Student: How does a binder grip a helical surface where greasy side chains lie among amides and charges? The target is the transcription antitermination protein NusB from Planctomycetota: MKSIYRARRLTLQAMFCLDAQGNRVWNLIEEFISDSGESPEVISAARKFTREAFDNRAECDAILTRHAKHWDLNRLAMVDRNILRLAVQELRAGETPFKVIVTEAIKLAKEFSSAEAPRFINGILDAVAKEIRGETSKDDADNEIIDDLADTEDEIITDEED

The starting nanobody is: QVQLQESGGGLVQAGGSLRLSCAASGTISNVLMSGWYRQAPGKQREWVAGIFDNGTIVYADFVKGRFTISRDNAKNTVFLQMNSLKPEDTAVYYCNRQDYNAPRAGNPWGKGTQVTVSS

A model of the two together, with the target as the first chain:
């Protein structure tokens, strides 16, 4: 399992707990991340991701809601909602390439959510990325290459036994 | 559907100990965390201790050094050993699980087990 995925995995788990139980569980989240057994670099990244995504969740939710034509953010499975919040915050921060953000979100969805979630999340993140950057991920707006890459399975998500 | 049943509560004097059990019926799969929570009258439910799928154990600050969470995966049971009990620990204690594929609101809460600590 690669370190970039491990940090996001910890972050999703922390954000899930915060979403389910509110801000009063910050001690739990800090202890969970610190005691995860991950490297200091993964722990540091997970703390940063968690703080940024949680602090900016209202802005991320506003962006997501603008793209919610046939779904409602408040009716999503909590795991899907928090995958989207993390990915949208990473898109807003502009520090990680779009393709990496979407690939990691798809990996999270494959590990933690329903069989339908990866395609759903991919479609939403493609639309959100266009809004944030003011253009498509490609110069030609009619091409959605990321959807094809997400389904090809050329990349090994982890070295897990399954 | 998983059902959770808490037991082991009771009346104890300050400084005493109790051991709570949370038995789950059904097959365990995709569990993120098993946890203990408590709710005193007129207060919101608060987290006490948690044990995650990777074995990580965390405690709320107000119980550190006094409470110990553990689990027996073969018996589908989570325990909370409570030592050095204080009157402030008086509450109904609940267990719950956070499953990765749980519905929006999480798993339903059980009836809990009453812990009463007299001074």
């Amino acid at each position: 399992m690669k370190s970039i995925y491990r940090a996001r995995r910890l972050t999703l788990q922390a954000m899930f707990c915060l979403d389910a139980q509110g801000n009063r569980v910050w001690n739990l989240i800090e202890e969970f991340i610190s005691d995860s057994g991950e490297s200091p670099e993964v722990i540091s990244a997970a703390r940063k991701f968690t703080r940024e995504a949680f602090d900016n969740r209202a802005e991320c939710d506003a962006i997501l809601t603008r793209h919610a034509k046939h779904w409602d953010l408040n009716r999503l499975a909590m795991v899907d909602r928090n995958i989207l919040r993390l990915a949208v915050q990473e898109l807003r921060a502009g520090e990680t390439p779009f393709k990496v953000i979407v690939t990691e979100a798809i990996k999270l969805a494959k590990e933690f959510s329903s069989a339908e979630a990866p395609r759903f999340i991919n479609g939403i993140l493609d639309a959100v990325a266009k809004e944030i950057r003011g253009e498509t991920s490609k110069d030609d707006a009619d091409n959605e290459i990321i959807d094809d890459l997400a389904d090809t399975e050329d990349e090994i998500i982890t070295d897990e036994e399954d | 559907q998983v059902q959770l049943q808490e037991s082991g509560g009771g009346l104890v004097q300050a400084g005493g100990s109790l051991r709570l059990s949370c038995a789950a019926s059904g097959t365990i799969s995709n569990v993120l965390m098993s946890g203990w929570y408590r709710q005193a009258p007129g207060k919101q439910r608060e987290w006490v201790a948690g044990i995650f799928d990777n074995g990580t154990i965390v405690y709320a600050d107000f119980v550190k050094g006094r409470f110990t969470i553990s689990r027996d995966n073969a018996k589908n049971t989570v325990f909370l050993q409570m030592n050095s009990l204080k009157p402030e620990d008086t509450a109904v204690y609940y267990c719950n699980r956070q499953d990765y594929n749980a519905p929006r609101a999480g798993n339903p809460w059980g009836k809990g087990t009453q812990v009463t600590v007299s001074s």

Tutor: It must cover the greasy groups without stranding polar ones away from water. Every structure here, and every verdict on binding, is computed rather than measured. Numbering is sequential along each chain, not by an antibody scheme.

Student: Taking that nanobody as the baseline, does V58I damage binding?

Tutor: It does; predicted binding suffers. In CDR2, V58 rests against the target's L28 and E31. Isoleucine yields no reliable pose, perhaps because there is no room for another carbon.

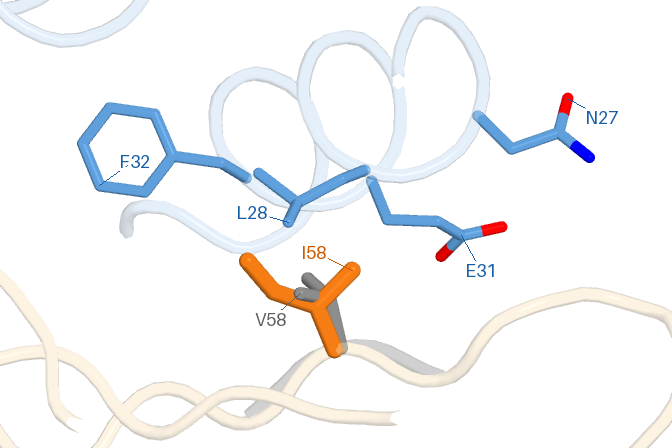
V58I, overlaid on the earlier pose near N27, L28, E31 and F32, with the old side chain gray, the new orange and target residues blue. Throughout, dashed lines are the polar contacts of just the one model drawn; the discussion ignores those that don't recur across predictions.

Student: After L32T, does the binder attach better?

Tutor: No, it is predicted to attach less well. L32, in CDR1, lies against the target's Q13 and F16. The variant cannot be placed with confidence; threonine is probably too short and polar to cover that ring.

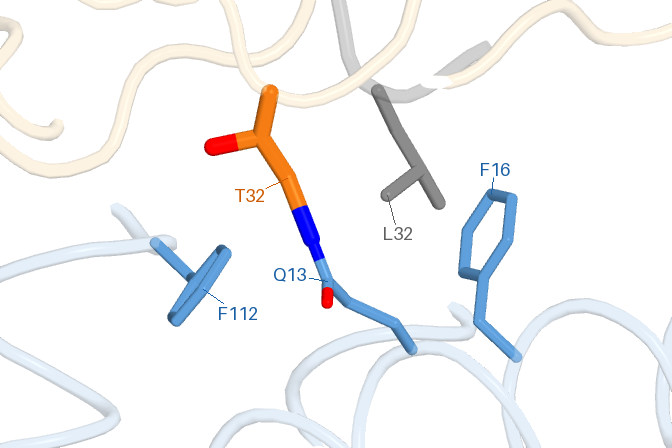
L32T beside the target's Q13, F16 and F112.

Student: Do F52Y and T56Y together leave binding unchanged?

Tutor: No, predicted binding drops sharply. In CDR2, F52 nestles against the target's C17, L28 and F32, while T56 touches target F32 and D35, hydrogen-bonding to the latter's backbone. No dependable pose emerges, and either tyrosine could be responsible.

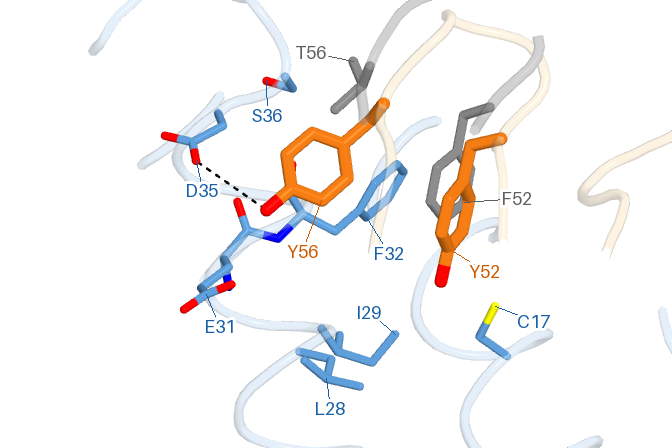
F52Y and T56Y among the target's C17, L28, F32 and D35.

Student: How does Y100D alter recognition?

Tutor: Modelled recognition worsens, and the pose becomes uncertain. Y100, in CDR3, hydrogen-bonds to the target's Q13 and leans on its F112. Aspartate presumably lacks both the reach and the aromatic surface.

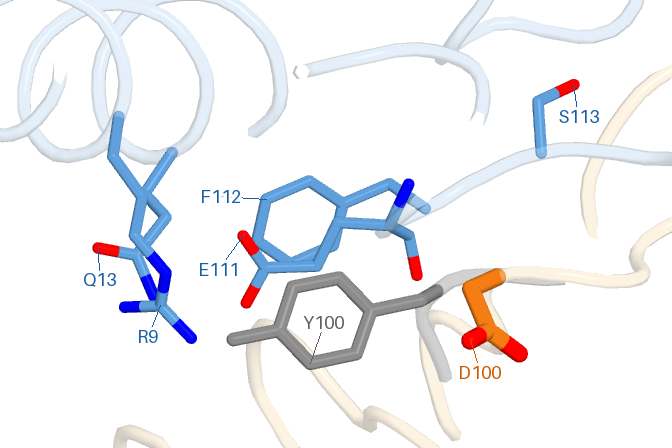
Y100D near the target's R9, Q13 and F112.

Student: Does F52Y alone compromise recognition?

Tutor: Yes, severely in the prediction, with no trustworthy pose. The added hydroxyl probably crowds the target's C17, L28 and F32, or is buried without a partner. This mutation could account for the double variant's decline, leaving T56Y's effect unknown.

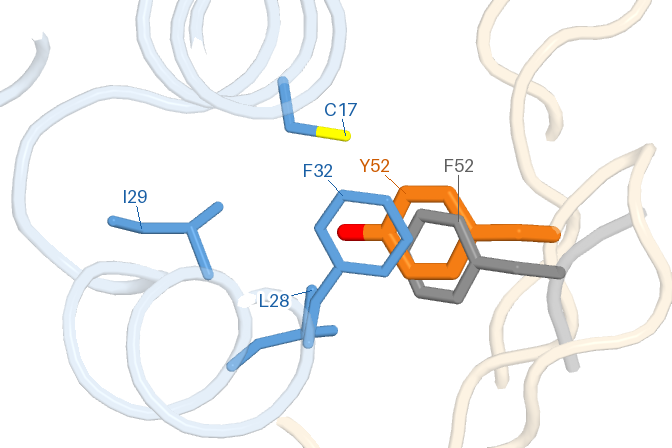
F52Y against the target's C17, L28, I29 and F32.

Student: Does Y100E damage binding?

Tutor: It does; predicted binding suffers badly, and the binder's placement is unresolved. Glutamate reaches farther than aspartate, but still puts a charge where a ring met the target's F112, likely a poor exchange.

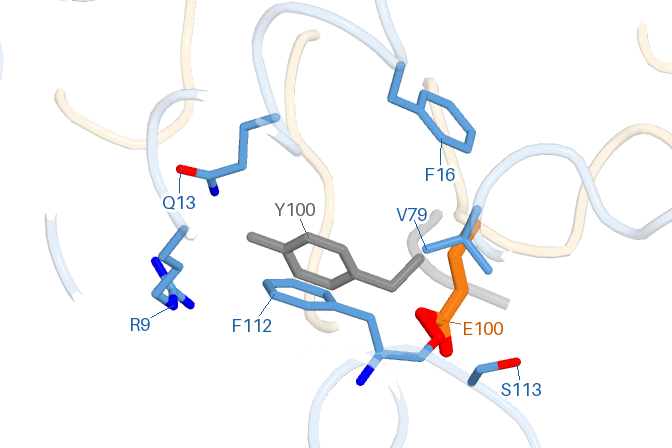
Y100E near the target's Q13, F16, V79 and F112.

Student: With D99N and N101F, does the binder attach better?

Tutor: No, weaker attachment is expected. In CDR3, D99 only grazes the target's F16, and N101 has no lasting contact. The variant lacks a credible pose, and those sparse contacts do not explain why.

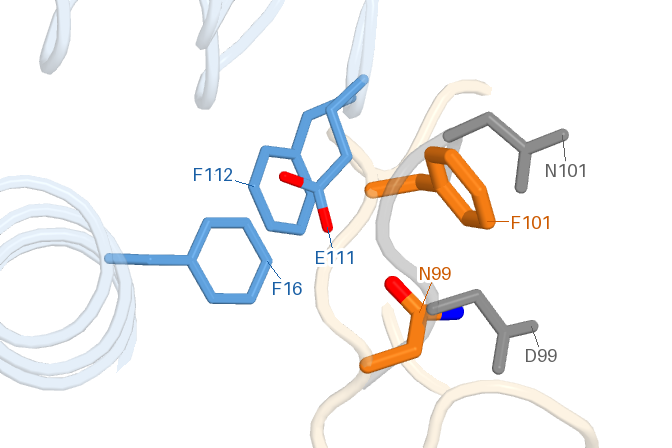
D99N and N101F near the target's F16, E111 and F112.

Student: Does T56D leave binding unchanged?

Tutor: No, computed binding goes down, without a clear pose. Threonine hydrogen-bonds to the backbone of the target's D35. Aspartate would bring negative charge near that residue and target E31, so repulsion is plausible.

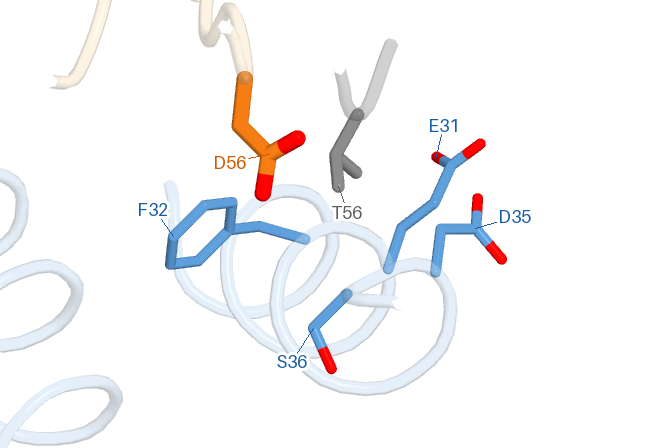
T56D beside the target's E31, F32 and D35.

Student: How does L32F alter recognition?

Tutor: Predicted recognition is about the same. The new ring keeps the target's Q13, but trades its F16 for its C17 and F32. The pose shifts: binder Q98 gains target Q21, while binder F52 loses target C17. The exchanges seem to cancel, and the starting design remains the baseline.

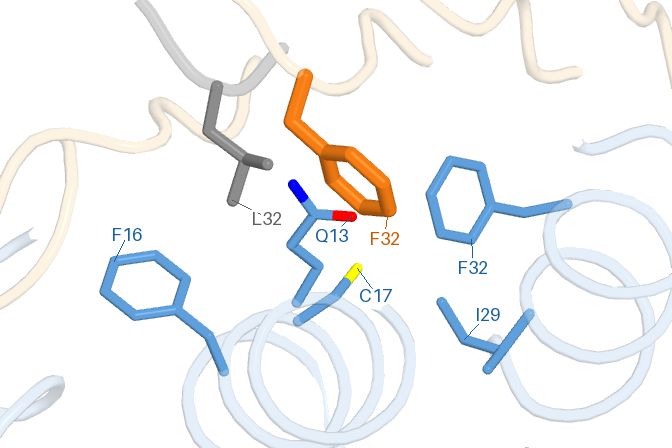
L32F among the target's Q13, F16, C17 and F32.

Student: Do Q98L and N101G compromise recognition?

Tutor: No, predicted recognition improves greatly. In CDR3, Q98 touches only the target's F16; in a shifted pose, leucine also reaches C17, A20 and Q21. A nonpolar side chain plausibly suits that largely greasy patch. Position 101 has no lasting contact either way, but glycine might help the loop bend, so the credit cannot be divided. Both mutations enter the baseline.

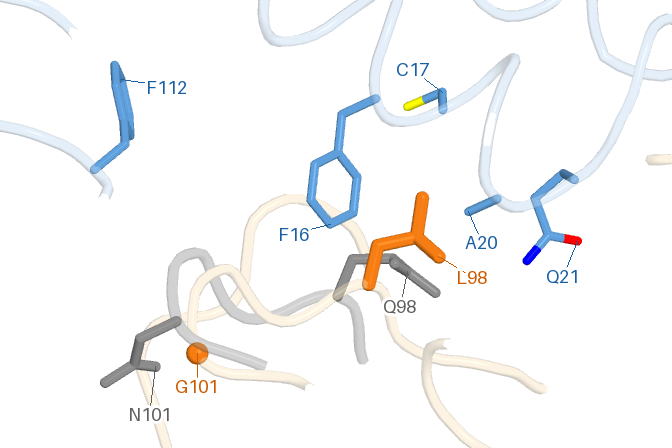
Q98L and N101G near the target's F16, C17, A20 and Q21.

Student: Does N107Q damage binding?

Tutor: It doesn't; predicted binding improves. N107, in CDR3, makes no sustained contact, whereas glutamine lies against the target's F16 and M78, probably thanks to its extra methylene. Binder Y100 also gains a backbone-to-backbone hydrogen bond with target V79. The baseline takes on N107Q.

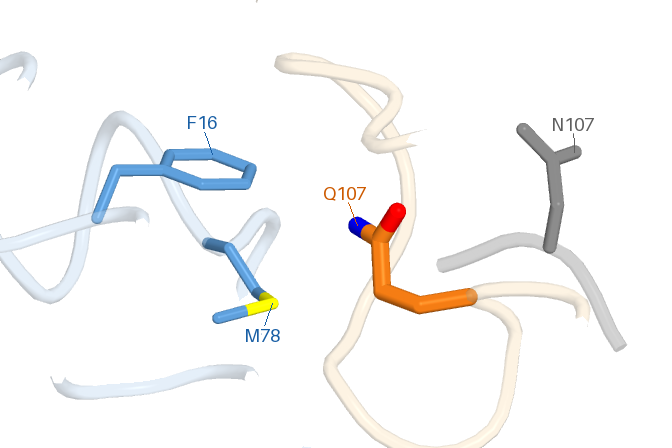
N107Q beside the target's F16 and M78.

Student: After Y100F, does the binder attach better?

Tutor: No, less well by prediction. Phenylalanine still touches the target's F16, V79 and F112, but the hydrogen bonds to Q13 and the V79 backbone disappear. The hydroxyl apparently bonds to Q13 and may thereby position the loop.

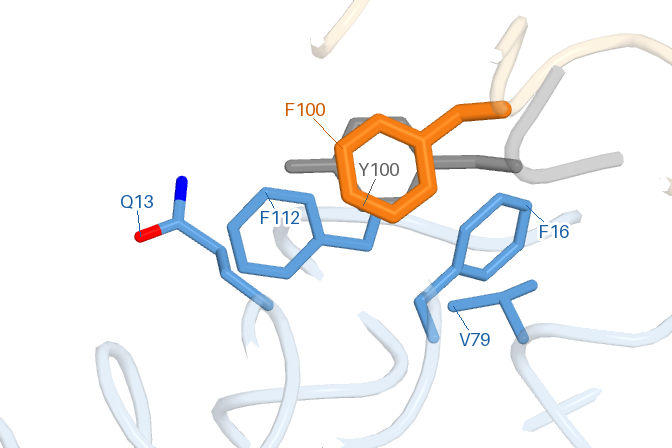
Y100F among the target's Q13, F16, V79 and F112.

Student: Does R104P leave binding unchanged?

Tutor: No, computed binding goes up. In the baseline's CDR3, R104 touches the target's M78 and hydrogen-bonds to its D19 backbone, but sits near its positive R81. Proline gives up that bond and fits against target N74, M78 and R81. Binder D61 also no longer sits close to the like-charged target E31. Less repulsion and a stiffer loop may both help. R104P is carried forward.

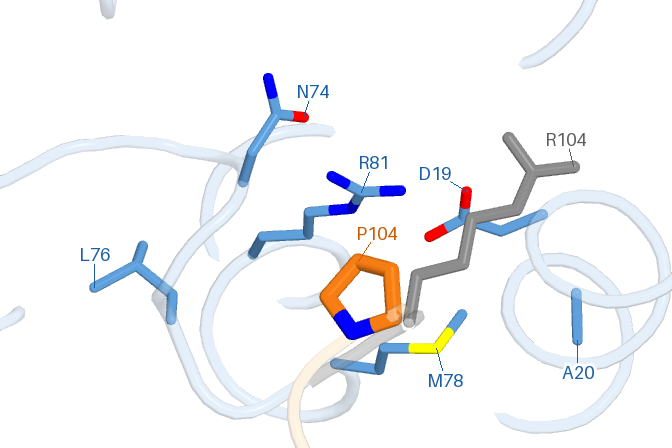
R104P near the target's D19, N74, M78 and R81.

Student: How do F52G and Q107I alter recognition?

Tutor: Modelled recognition worsens drastically, leaving no convincing pose. Glycine removes the ring that meets the target's C17, L28 and F32, probably opening a cavity. Branched isoleucine might also fit poorly against target F16 and M78; neither effect is isolated.

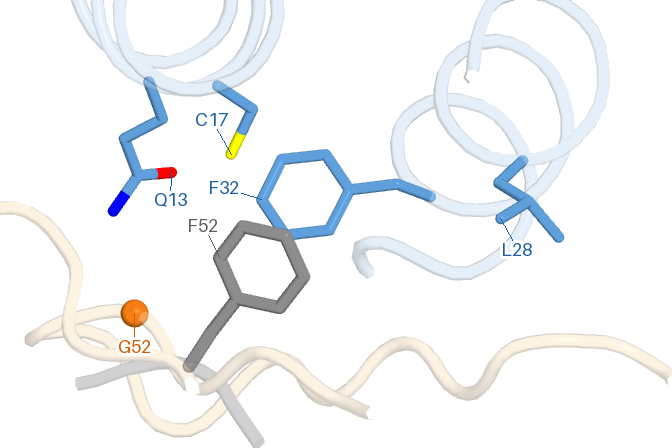
F52G beside the target's C17, L28 and F32.

Student: Do N54R and L98W compromise recognition?

Tutor: Yes, heavily in the prediction. N54, in CDR2, only brushes the target's F32. Arginine forms a salt bridge with target E111, but approaches its positive R6 and R9. Tryptophan keeps target F16 and A20, exchanging C17 for Q21. Hydrogen bonds appear elsewhere, yet binder M33 loses target L28 and binder W109 loses target Q21. Repulsion, bulk or both may be responsible.

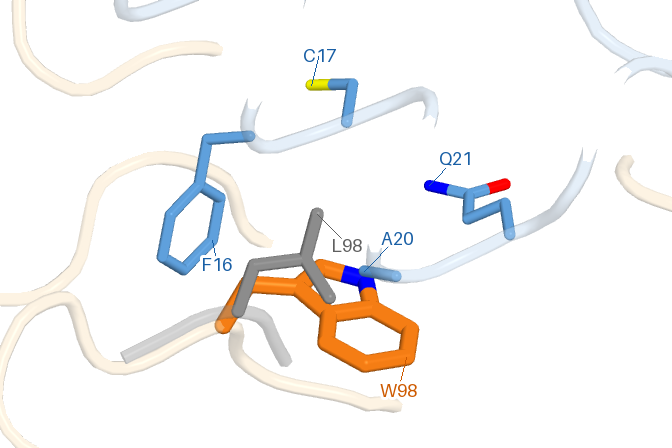
L98W against the target's F16, C17, A20 and Q21.

Student: Do L32F and Q107N damage binding?

Tutor: They do; predicted binding suffers. The new ring adds the target's F32 to Q13 and F16, but asparagine loses target F16 and M78. Despite some gains elsewhere, binder Y100's bond to target V79 goes, as do the contacts of binder M33 with target L28 and binder F52 with target C17. The earlier single mutations point toward Q107N, though they had different baselines.

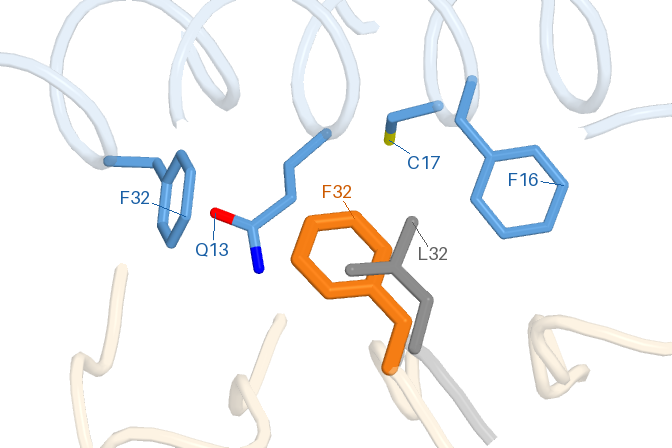
L32F near the target's Q13, F16, C17 and F32.

Student: With Y100F and A102G, does the binder attach better?

Tutor: No, poorer attachment is predicted. Phenylalanine again loses the hydrogen bonds to the target's Q13 and V79. In CDR3, glycine loses A102's backbone bond to target M78, and binder P104 and Q107 slip off that methionine, despite new contacts elsewhere. Y100F was unfavorable alone, so glycine's share is uncertain.

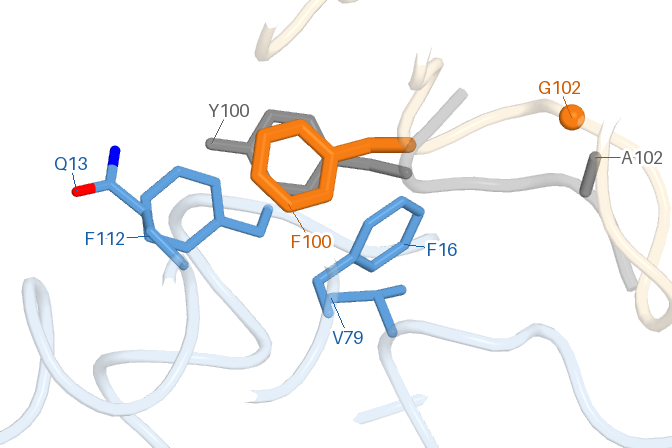
Y100F and A102G near the target's Q13, F16, V79 and F112.

Student: Which design comes out best overall?

Tutor: The one carrying Q98L, N101G, R104P and N107Q. It has a confidently modelled interface and is predicted to bind far better than the start: QVQLQESGGGLVQAGGSLRLSCAASGTISNVLMSGWYRQAPGKQREWVAGIFDNGTIVYADFVKGRFTISRDNAKNTVFLQMNSLKPEDTAVYYCNRLDYGAPPAGQPWGKGTQVTVSS

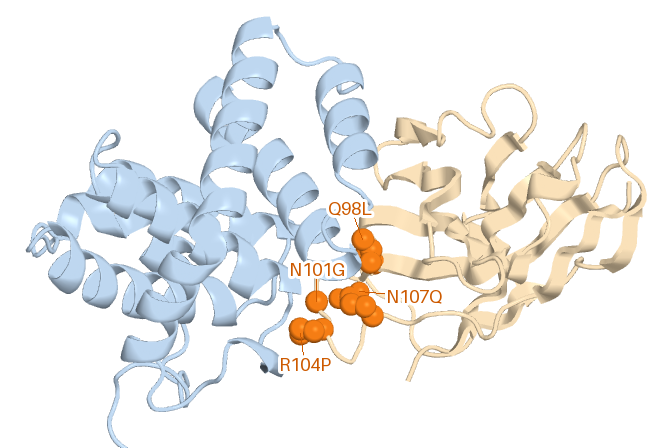
The final complex, with the target pale blue, the binder pale orange and the mutated side chains as orange spheres.

Student: What does this target want from a binder?

Tutor: The predictions favor closely fitted nonpolar side chains at the center: phenylalanine at 52 against the target's C17, L28 and F32, valine at 58 against its L28, and leucine or phenylalanine at 32 by its Q13. Leucine at 98, favored together with glycine at 101, covers target F16, C17 and A20.

They also favor tyrosine at 100, offering both a ring and a hydrogen bond to target Q13, with glutamine at 107 and proline at 104 against target M78. Backbone bonds from 100 and 102 to target V79 and M78 appear to secure CDR3. In the framework, W47 covers target V25 and L28, and K64 pairs with target E31.

The predictions discourage acids at 56 or 100, removing the hydroxyl at 100 or adding one at 52, extra bulk at 58, and a small polar residue at 32. Be wary, too, of placing like charges together, even where that buys a hydrogen bond or salt bridge.